Substitutions in an antibody Fv designed against a PadR family protein

The target was a PadR N-terminal domain-containing transcription regulator from Enterococcaceae, and the sequence used may represent a single domain.

Target sequence: MKSNQLPLTETVFYLLIAFSEPIYGYLAIKKIEELSQREVRIAAGTMYGAIENFLKLDMLQQLSSNNERRKIYQTTKYGKQILEAEVLRMQHCINIFDSNNRGEKNEETI

Starting Fv: VH: EVQLVESGGGLVQPGGSLRLSCAASGYTFSSYDIHWVRQAPGKGLEWIGGILRRIDYPIFSPKFKGRFTISADTSKNTAYLQMNSLRAEDTAVYYCARDSPDSDFDYWGQGTLVTVSS VL: DIQMTQSPSSLSASVGDRVTITCRASSSYVGDDVHWYQQKPGKAPKLLIYSASNLQSGVPSRFSGSRSGTDFTLTISSLQPEDFATYYCQQSWIRRTFGQGTKVEIK

Co-folded model of the target and the binder:
Amino acid sequence: MKSNQLPLTETVFYLLIAFSEPIYGYLAIKKIEELSQREVRIAAGTMYGAIENFLKLDMLQQLSSNNERRKIYQTTKYGKQILEAEVLRMQHCINIFDSNNRGEKNEETI
Amino acid sequence: EVQLVESGGGLVQPGGSLRLSCAASGYTFSSYDIHWVRQAPGKGLEWIGGILRRIDYPIFSPKFKGRFTISADTSKNTAYLQMNSLRAEDTAVYYCARDSPDSDFDYWGQGTLVTVSS
Amino acid sequence: DIQMTQSPSSLSASVGDRVTITCRASSSYVGDDVHWYQQKPGKAPKLLIYSASNLQSGVPSRFSGSRSGTDFTLTISSLQPEDFATYYCQQSWIRRTFGQGTKVEIK
């Protein structure tokens, strides 16, 4: 169940980070462009589709009223746990790649 | 009501191994994460790692990965810290702490002392 | 790793004093994910403030927390005899990191 959510797509990864602090949904795209320092550019339709799924999975919470035109979202504690697990997975991959040069790798991930 | 009790501490020689237990009661064990935090004599608090119960996934400080492992047994309401290749600098009081979904480390055990000395 | 730099490392104060302890995070990514604990000698830590400014249930209202950017502050509005202890901040954004601690002593 929960392990089946890893690995995260690039879109999912950056959206969970972008919503680490409460933010209007429409600003997340620009925040991701800043954070990536490169051109991770997410179409609005893709973002709102992902937001809908995050809400269903309890990875994101809506902080504004449903009647508000502009919605504010924040990554939940569970969403942050998923993010931590993905970071650990990626660090393990890096450690495996590096293992030929130092024998066995027992390094932690971030 | 909520109670965490560590056990398994003691004297061990460098290079040895020790398994600590954290027996939990007064709440639904599988609904809350368990973390391990240590404190060397006269020093500050140091986070070791935890087990995320919703996804059954351990997370660790980079300092301890590879020597320490964390697990939980729901049938016994107990979390474990397995410590291998122990060193003198691992001498500390070891606490387990419950991580609340709504806050953070809201309940702590009283700690168990581990002394690594030849 | 995110470092939490706590200041001061110790202070002396009298009962009734206003006490302020500061903690600086090395990354703005922590947001509000900083918590404060009290520890008395020979005892386990006790959660006081979670998520920068929320008072934990059962903790006296003389304790408060605030955030300004990456600077976090624990304030005791009127120090009581039972408040002489060591205080720690801790981030939970990614992994967990404690500050070095601040010992509050009787003057």

The site centred on a helical stretch of the target running from Lys77 to Leu88, flanked by the loop residues Ser20, Glu21 and Asp58. Antibody residues are prefixed H: (heavy chain) or L: (light chain) and numbered sequentially along each chain; target residues have no prefix. All structures and binding changes were computer predictions, and none was measured. Each variant was built from and compared with the template, the best design up to that point.

(1) H:Leu52Asp + H:Tyr57Arg altered CDR-H2, where the leucine lay against Gln81 and the tyrosine against Ala85 and Leu88. Computed binding went down sharply. The variant could not be placed reliably on the target. Bringing charges into largely nonpolar contacts may have been costly, but the two effects could not be separated.

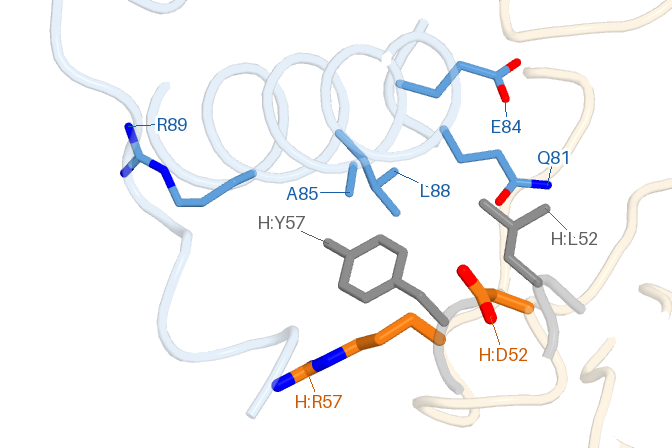
H:Leu52Asp + H:Tyr57Arg overlaid on the template's pose near Gln81, Ala85 and Leu88, with old side chains gray, new ones orange and target residues blue. Each close-up shows one of several predicted models, with close polar atoms joined by dashes; some don't hold up in repeat predictions, and the text doesn't count them.

(2) H:Tyr57Val + L:Ser28Tyr replaced the same tyrosine and a CDR-L1 serine that grazed Glu21. Computed binding went down, and the binding geometry became uncertain. Valine may have been too short to cover Ala85, or the added ring may have crowded the edge of the site.

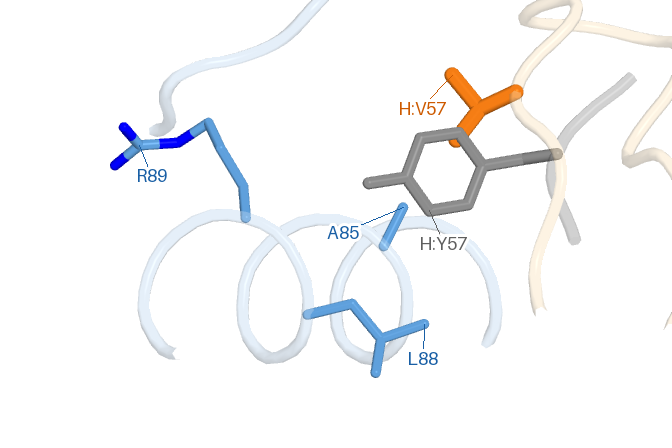
H:Tyr57Val beside Ala85, Leu88 and Arg89.

(3) In H:Ser103Gly + L:Trp93Phe, the CDR-H3 serine had made marginal contact with Lys77, while the CDR-L3 tryptophan had rested on Ser20 and Lys80. A large drop in computed binding followed, with no dependable model of the complex. Phenylalanine offers less surface than tryptophan and glycine can loosen a loop, so either could have contributed.

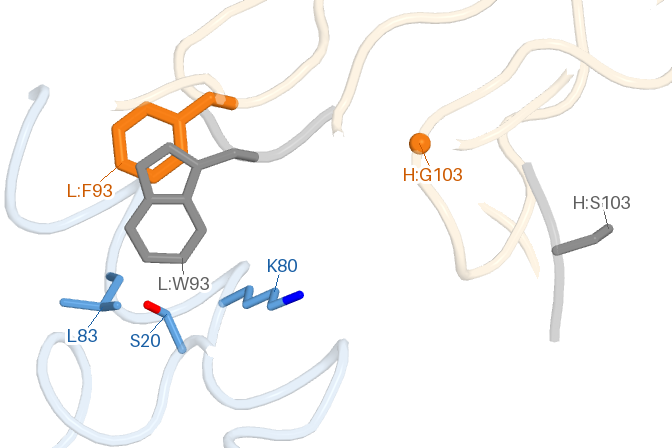
H:Ser103Gly + L:Trp93Phe, shown with Ser20, Lys80 and Leu83.

(4) L:Ile94Ala shortened a CDR-L3 side chain that touched Val87. This single substitution sent computed binding down and left the pose unresolved. A methyl group was probably too small to maintain hydrophobic contact with this part of the helix.

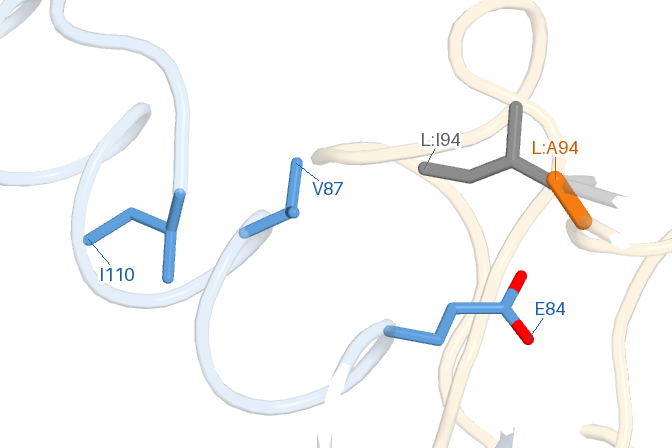
L:Ile94Ala near Glu84, Val87 and Ile110.

(5) H:Leu52Ile + H:Tyr57Trp changed the leucine on Gln81 and the tyrosine on Ala85 and Leu88. Computed binding went down steeply, and no trustworthy arrangement emerged. Both positions stayed hydrophobic, which suggested that shape mattered: isoleucine branches closer to the backbone, and tryptophan needs more room.

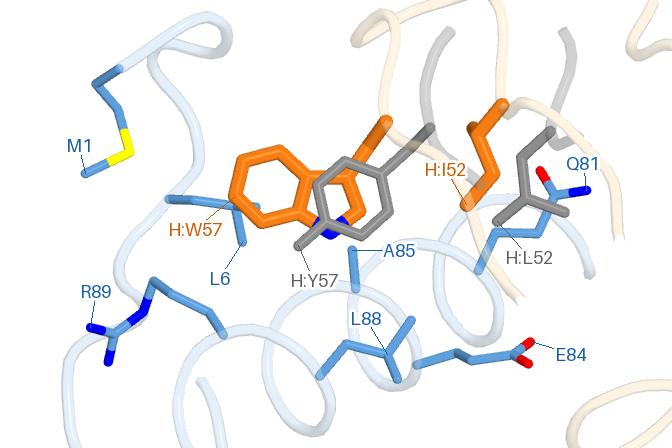
H:Leu52Ile + H:Tyr57Trp with Gln81, Ala85, Leu88 and Arg89.

(6) L:Arg95Leu replaced a CDR-L3 residue that hydrogen-bonded to Glu84 through its backbone. Computed binding went up, and the variant became the template. Leucine preserved that bond and added contact with Leu88; elsewhere, H:Ile55 reached Gln81 and L:Trp93 reached Leu83. Since the bond did not require arginine, the position was apparently free to take a side chain better suited to a nonpolar neighbour.

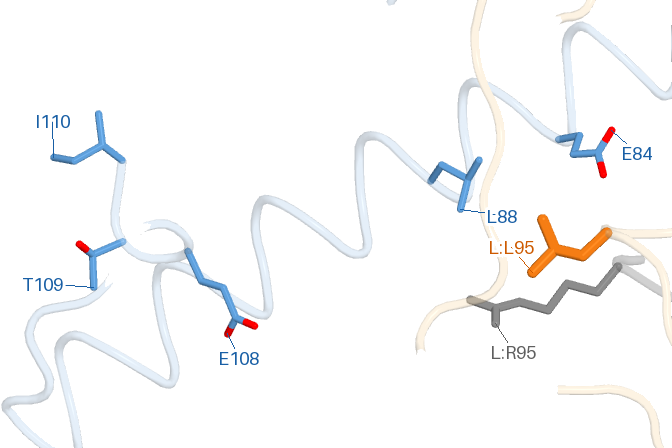
L:Arg95Leu alongside Glu84, Leu88 and Thr109.

(7) H:Ile55Met + H:Ser103Tyr replaced an isoleucine lying on Tyr78 and Gln81 and a serine that, in this template, had a backbone hydrogen bond with Lys77. Computed binding was essentially unchanged, so the template stood. Methionine kept the old contacts and extended to Ile82 and Ala85. Tyrosine bonded to the Lys77 backbone and lay against Lys77 and Lys80. The added contacts did not explain the flat result.

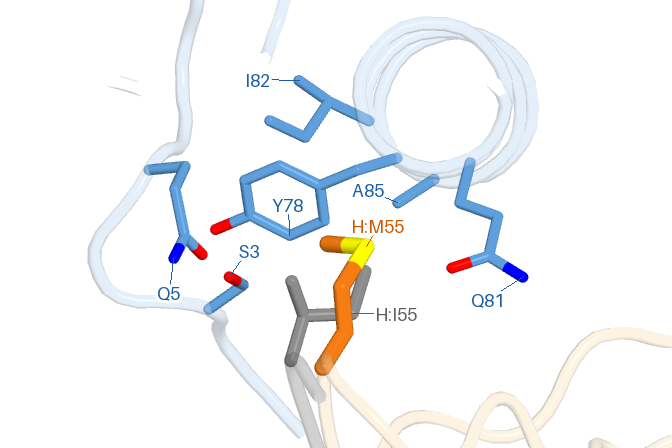
H:Ile55Met with Tyr78, Gln81, Ile82 and Ala85.

(8) L:Trp93Gly removed the ring system that spanned Ser20, Lys80 and Leu83. Computed binding went down by a wide margin, and the Fv no longer had a well-defined position. Made alone, this substitution implicated the tryptophan as an anchor, probably because its broad face bridged the target's loop and helix, although glycine's flexibility may have added to the loss.

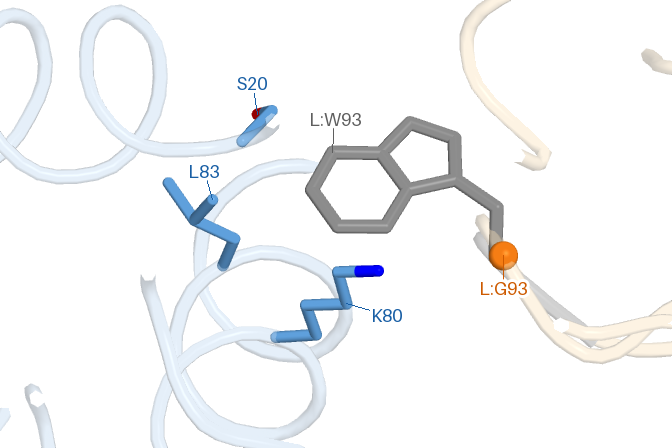
L:Trp93Gly facing Ser20, Lys80 and Leu83.

(9) H:Arg54Asp + H:Asp99Glu involved two salt bridges: the CDR-H2 arginine paired with Asp58 while leaning on Tyr78, and the CDR-H3 aspartate paired with Lys77. The result was a steep fall in computed binding, without a reliable pose. An aspartate facing Asp58 would turn attraction into repulsion, making it the likelier cause, though the longer glutamate might also have fitted poorly.

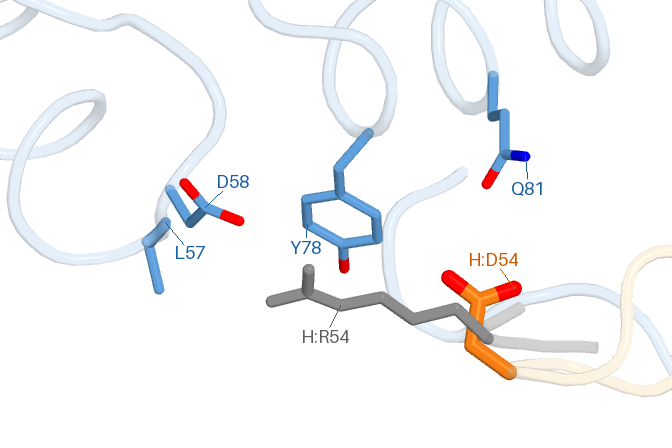
H:Arg54Asp overlaid on the template's pose near Leu57, Asp58 and Tyr78.

(10) L:Tyr29Met + L:Asp33Arg changed CDR-L1, where the tyrosine contacted Ile17 and the aspartate formed a salt bridge with Lys80. Computed binding went down heavily. The complex was too uncertain for contacts to be assigned, but arginine would set a positive charge against Lys80, and losing the aromatic ring may have compounded this.

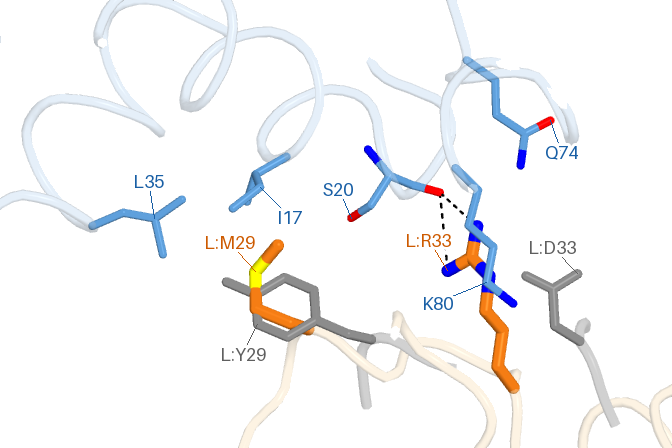
L:Tyr29Met + L:Asp33Arg with Ile17, Leu35 and Lys80.

(11) H:Arg54Gly + H:Asp99Trp replaced the partners of Asp58 and Lys77 with uncharged residues. Here too computed binding went far down, and the placement was unclear. Neither new residue could form a salt bridge, so lost charge pairing was a plausible cause, as was the bulk of tryptophan in CDR-H3.

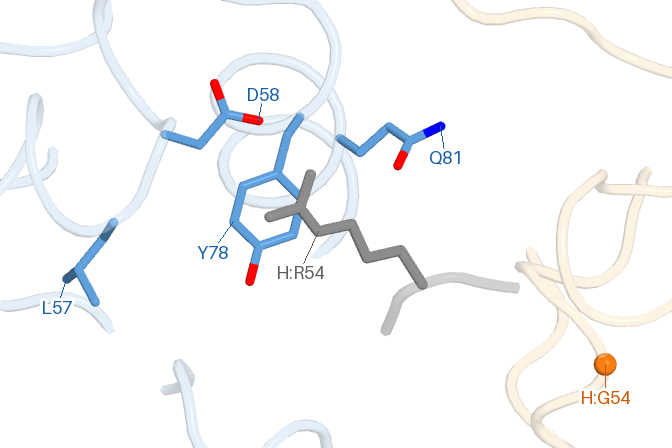
H:Arg54Gly overlaid on the template's pose beside Asp58, Tyr78 and Gln81.

(12) H:Tyr57Asn put a small polar residue in place of the ring, which in this template touched Ala85. Computed binding held about level, and the template was retained. Asparagine made no persistent contact with the target, while neighbouring H:Asp56 met Lys2. The ring therefore seemed dispensable, although the new contact may have offset its loss.

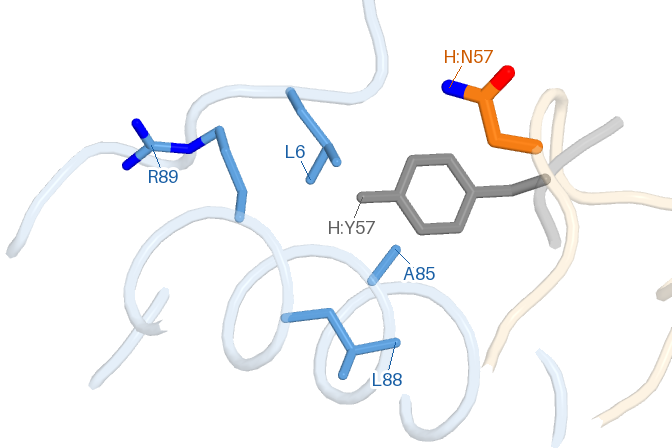
H:Tyr57Asn near Leu6, Ala85 and Leu88.

(13) H:Tyr57Leu + L:Asp32Asn replaced the tyrosine on Ala85 and a CDR-L1 aspartate with no lasting target contact. Computed binding went up, and both substitutions entered the template. Leucine kept the Ala85 contact, and the asparagine still did not engage the target. L:Ile94 shifted from Glu84 to Val87, and L:Asp33 added packing against Lys80. Leucine may have fitted the small nonpolar patch better, but an indirect benefit from removing the charge was also possible.

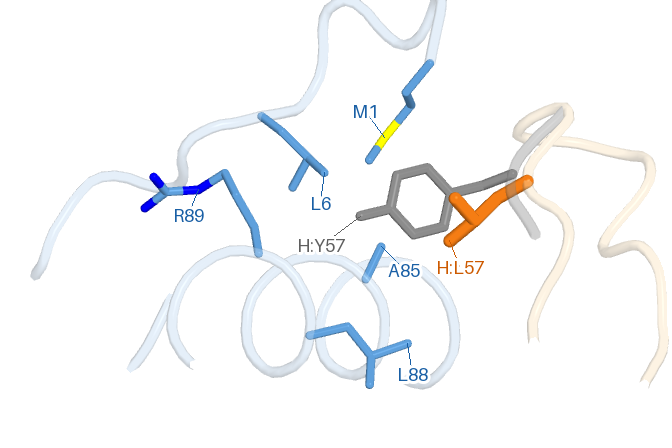
H:Tyr57Leu with Leu6, Ala85 and Leu88.

(14) H:Arg54Val + H:Ser100Tyr exchanged the arginine on Asp58 and Tyr78 and a CDR-H3 serine whose backbone bonded to Lys77. Computed binding dropped sharply, and no credible pose was obtained. Aspartate, glycine and valine at H:54 had now each accompanied a large loss. This pointed to a need for the arginine, although each had come with a second substitution.

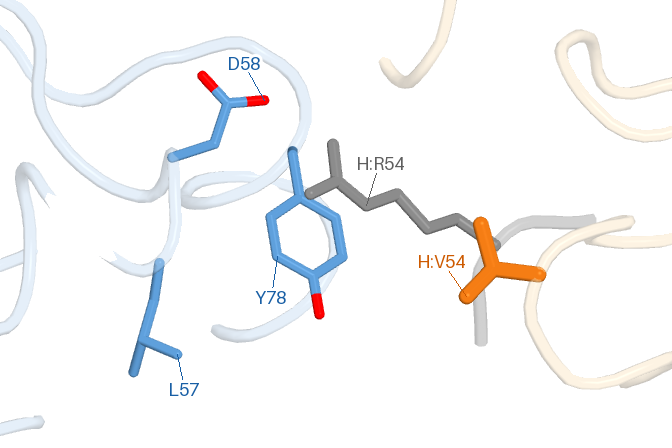
H:Arg54Val overlaid on the template's pose near Leu57, Asp58 and Tyr78.

(15) H:Leu57Val + H:Asp99Asn shortened the residue on Ala85 and neutralized the salt-bridge partner of Lys77. Computed binding went down. Valine only brushed Ala85, asparagine had no stable contact, and H:Ser103 lost its backbone bond to Lys77. L:Ile94 moved from Val87 to Leu83, and L:Asp33 lost its packing on Lys80. New contacts from H:Ile59 to Glu84 and L:Tyr29 to Leu35 evidently did not compensate. The missing salt bridge was a likely contributor, since asparagine resembles aspartate in shape but lacks its charge.

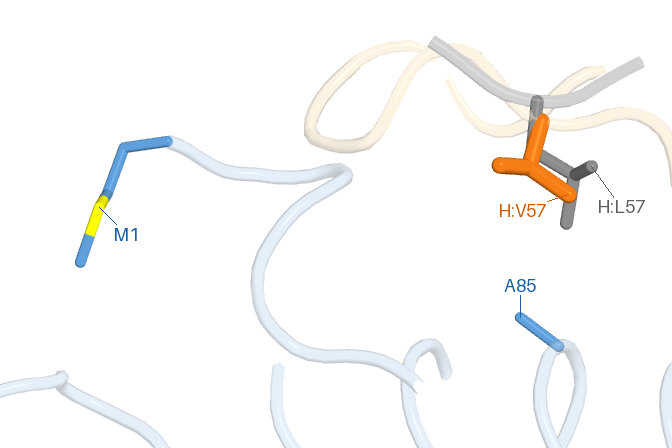
H:Leu57Val beside Met1 and Ala85.

(16) H:Leu57Arg placed a long, charged side chain at the Ala85 contact. With this substitution alone, computed binding went down. Arginine lay against Leu6 instead of Ala85, and the contacts of H:Ile59, L:Tyr29, L:Asp33 and L:Ile94 shifted as in variant 15. Because asparagine had been tolerated without touching Ala85, the cost may have come from arginine's length or charge disturbing the fit.

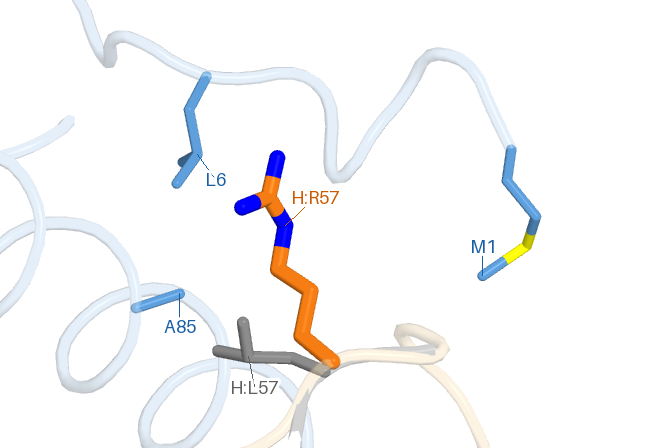
H:Leu57Arg with Met1, Leu6 and Ala85.

(17) H:Pro101Ser + L:Ile94Phe replaced a CDR-H3 proline that skimmed Lys77 and the isoleucine on Val87. Computed binding went up substantially, and both substitutions were kept. Phenylalanine spread across Glu84, Val87, Leu88 and Gln91, whereas serine remained marginal to Lys77. H:Asp33 gained a salt bridge with Lys77 and L:Tyr29 reached Leu35, while the H:Ser103 bond to Lys77 and the L:Asp33 packing on Lys80 were lost. Fuller coverage of the helix was the likeliest explanation, consistent with the loss on alanine substitution, but removing proline may also have let CDR-H3 adjust.

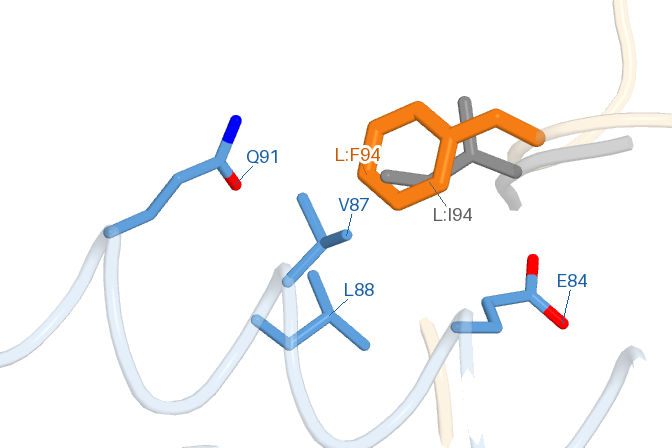
L:Ile94Phe against Glu84, Val87, Leu88 and Gln91.

Variant 17 was the best design overall, carrying H:Tyr57Leu + H:Pro101Ser + L:Asp32Asn + L:Ile94Phe + L:Arg95Leu. Its computed binding was far above that of the starting Fv, and its interface was predicted with confidence.

Final Fv: VH: EVQLVESGGGLVQPGGSLRLSCAASGYTFSSYDIHWVRQAPGKGLEWIGGILRRIDLPIFSPKFKGRFTISADTSKNTAYLQMNSLRAEDTAVYYCARDSSDSDFDYWGQGTLVTVSS VL: DIQMTQSPSSLSASVGDRVTITCRASSSYVGNDVHWYQQKPGKAPKLLIYSASNLQSGVPSRFSGSRSGTDFTLTISSLQPEDFATYYCQQSWFLRTFGQGTKVEIK

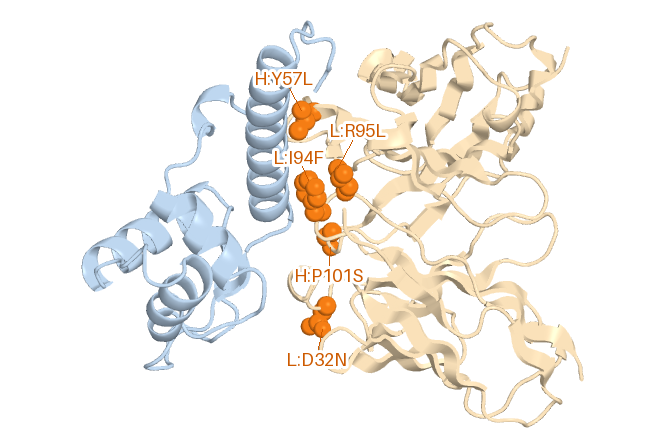
The final complex, with the target pale blue, the Fv pale orange and side chains differing from the start as orange spheres.

The predictions favored a binder that matched the charges around the target's helix. H:Asp33 and H:Asp99 paired with Lys77, L:Asp33 with Lys80, H:Arg54 with Asp58, L:Arg96 with Glu84 and L:Arg67 with Glu21. Variants that removed or reversed the charge at H:54, H:99 or L:33 all lost computed binding, though always with a second substitution present. The other charged partners were not varied.

Among these charges, the predictions favored hydrophobic side chains of suitable size, above all in CDR-L3: tryptophan at L:93 over Ser20, Lys80 and Leu83, phenylalanine at L:94 over Val87 and Leu88, and leucine at L:95, whose backbone bonded to Glu84. In CDR-H2, the best design had leucine at H:52 against Gln81 and at the more tolerant H:57 against Ala85. On this computed evidence, the changes to avoid were smaller side chains at L:93 or L:94, arginine at H:57, and disruption of the salt bridges. Extra contacts alone, as at H:55 and H:103, did not raise predicted binding.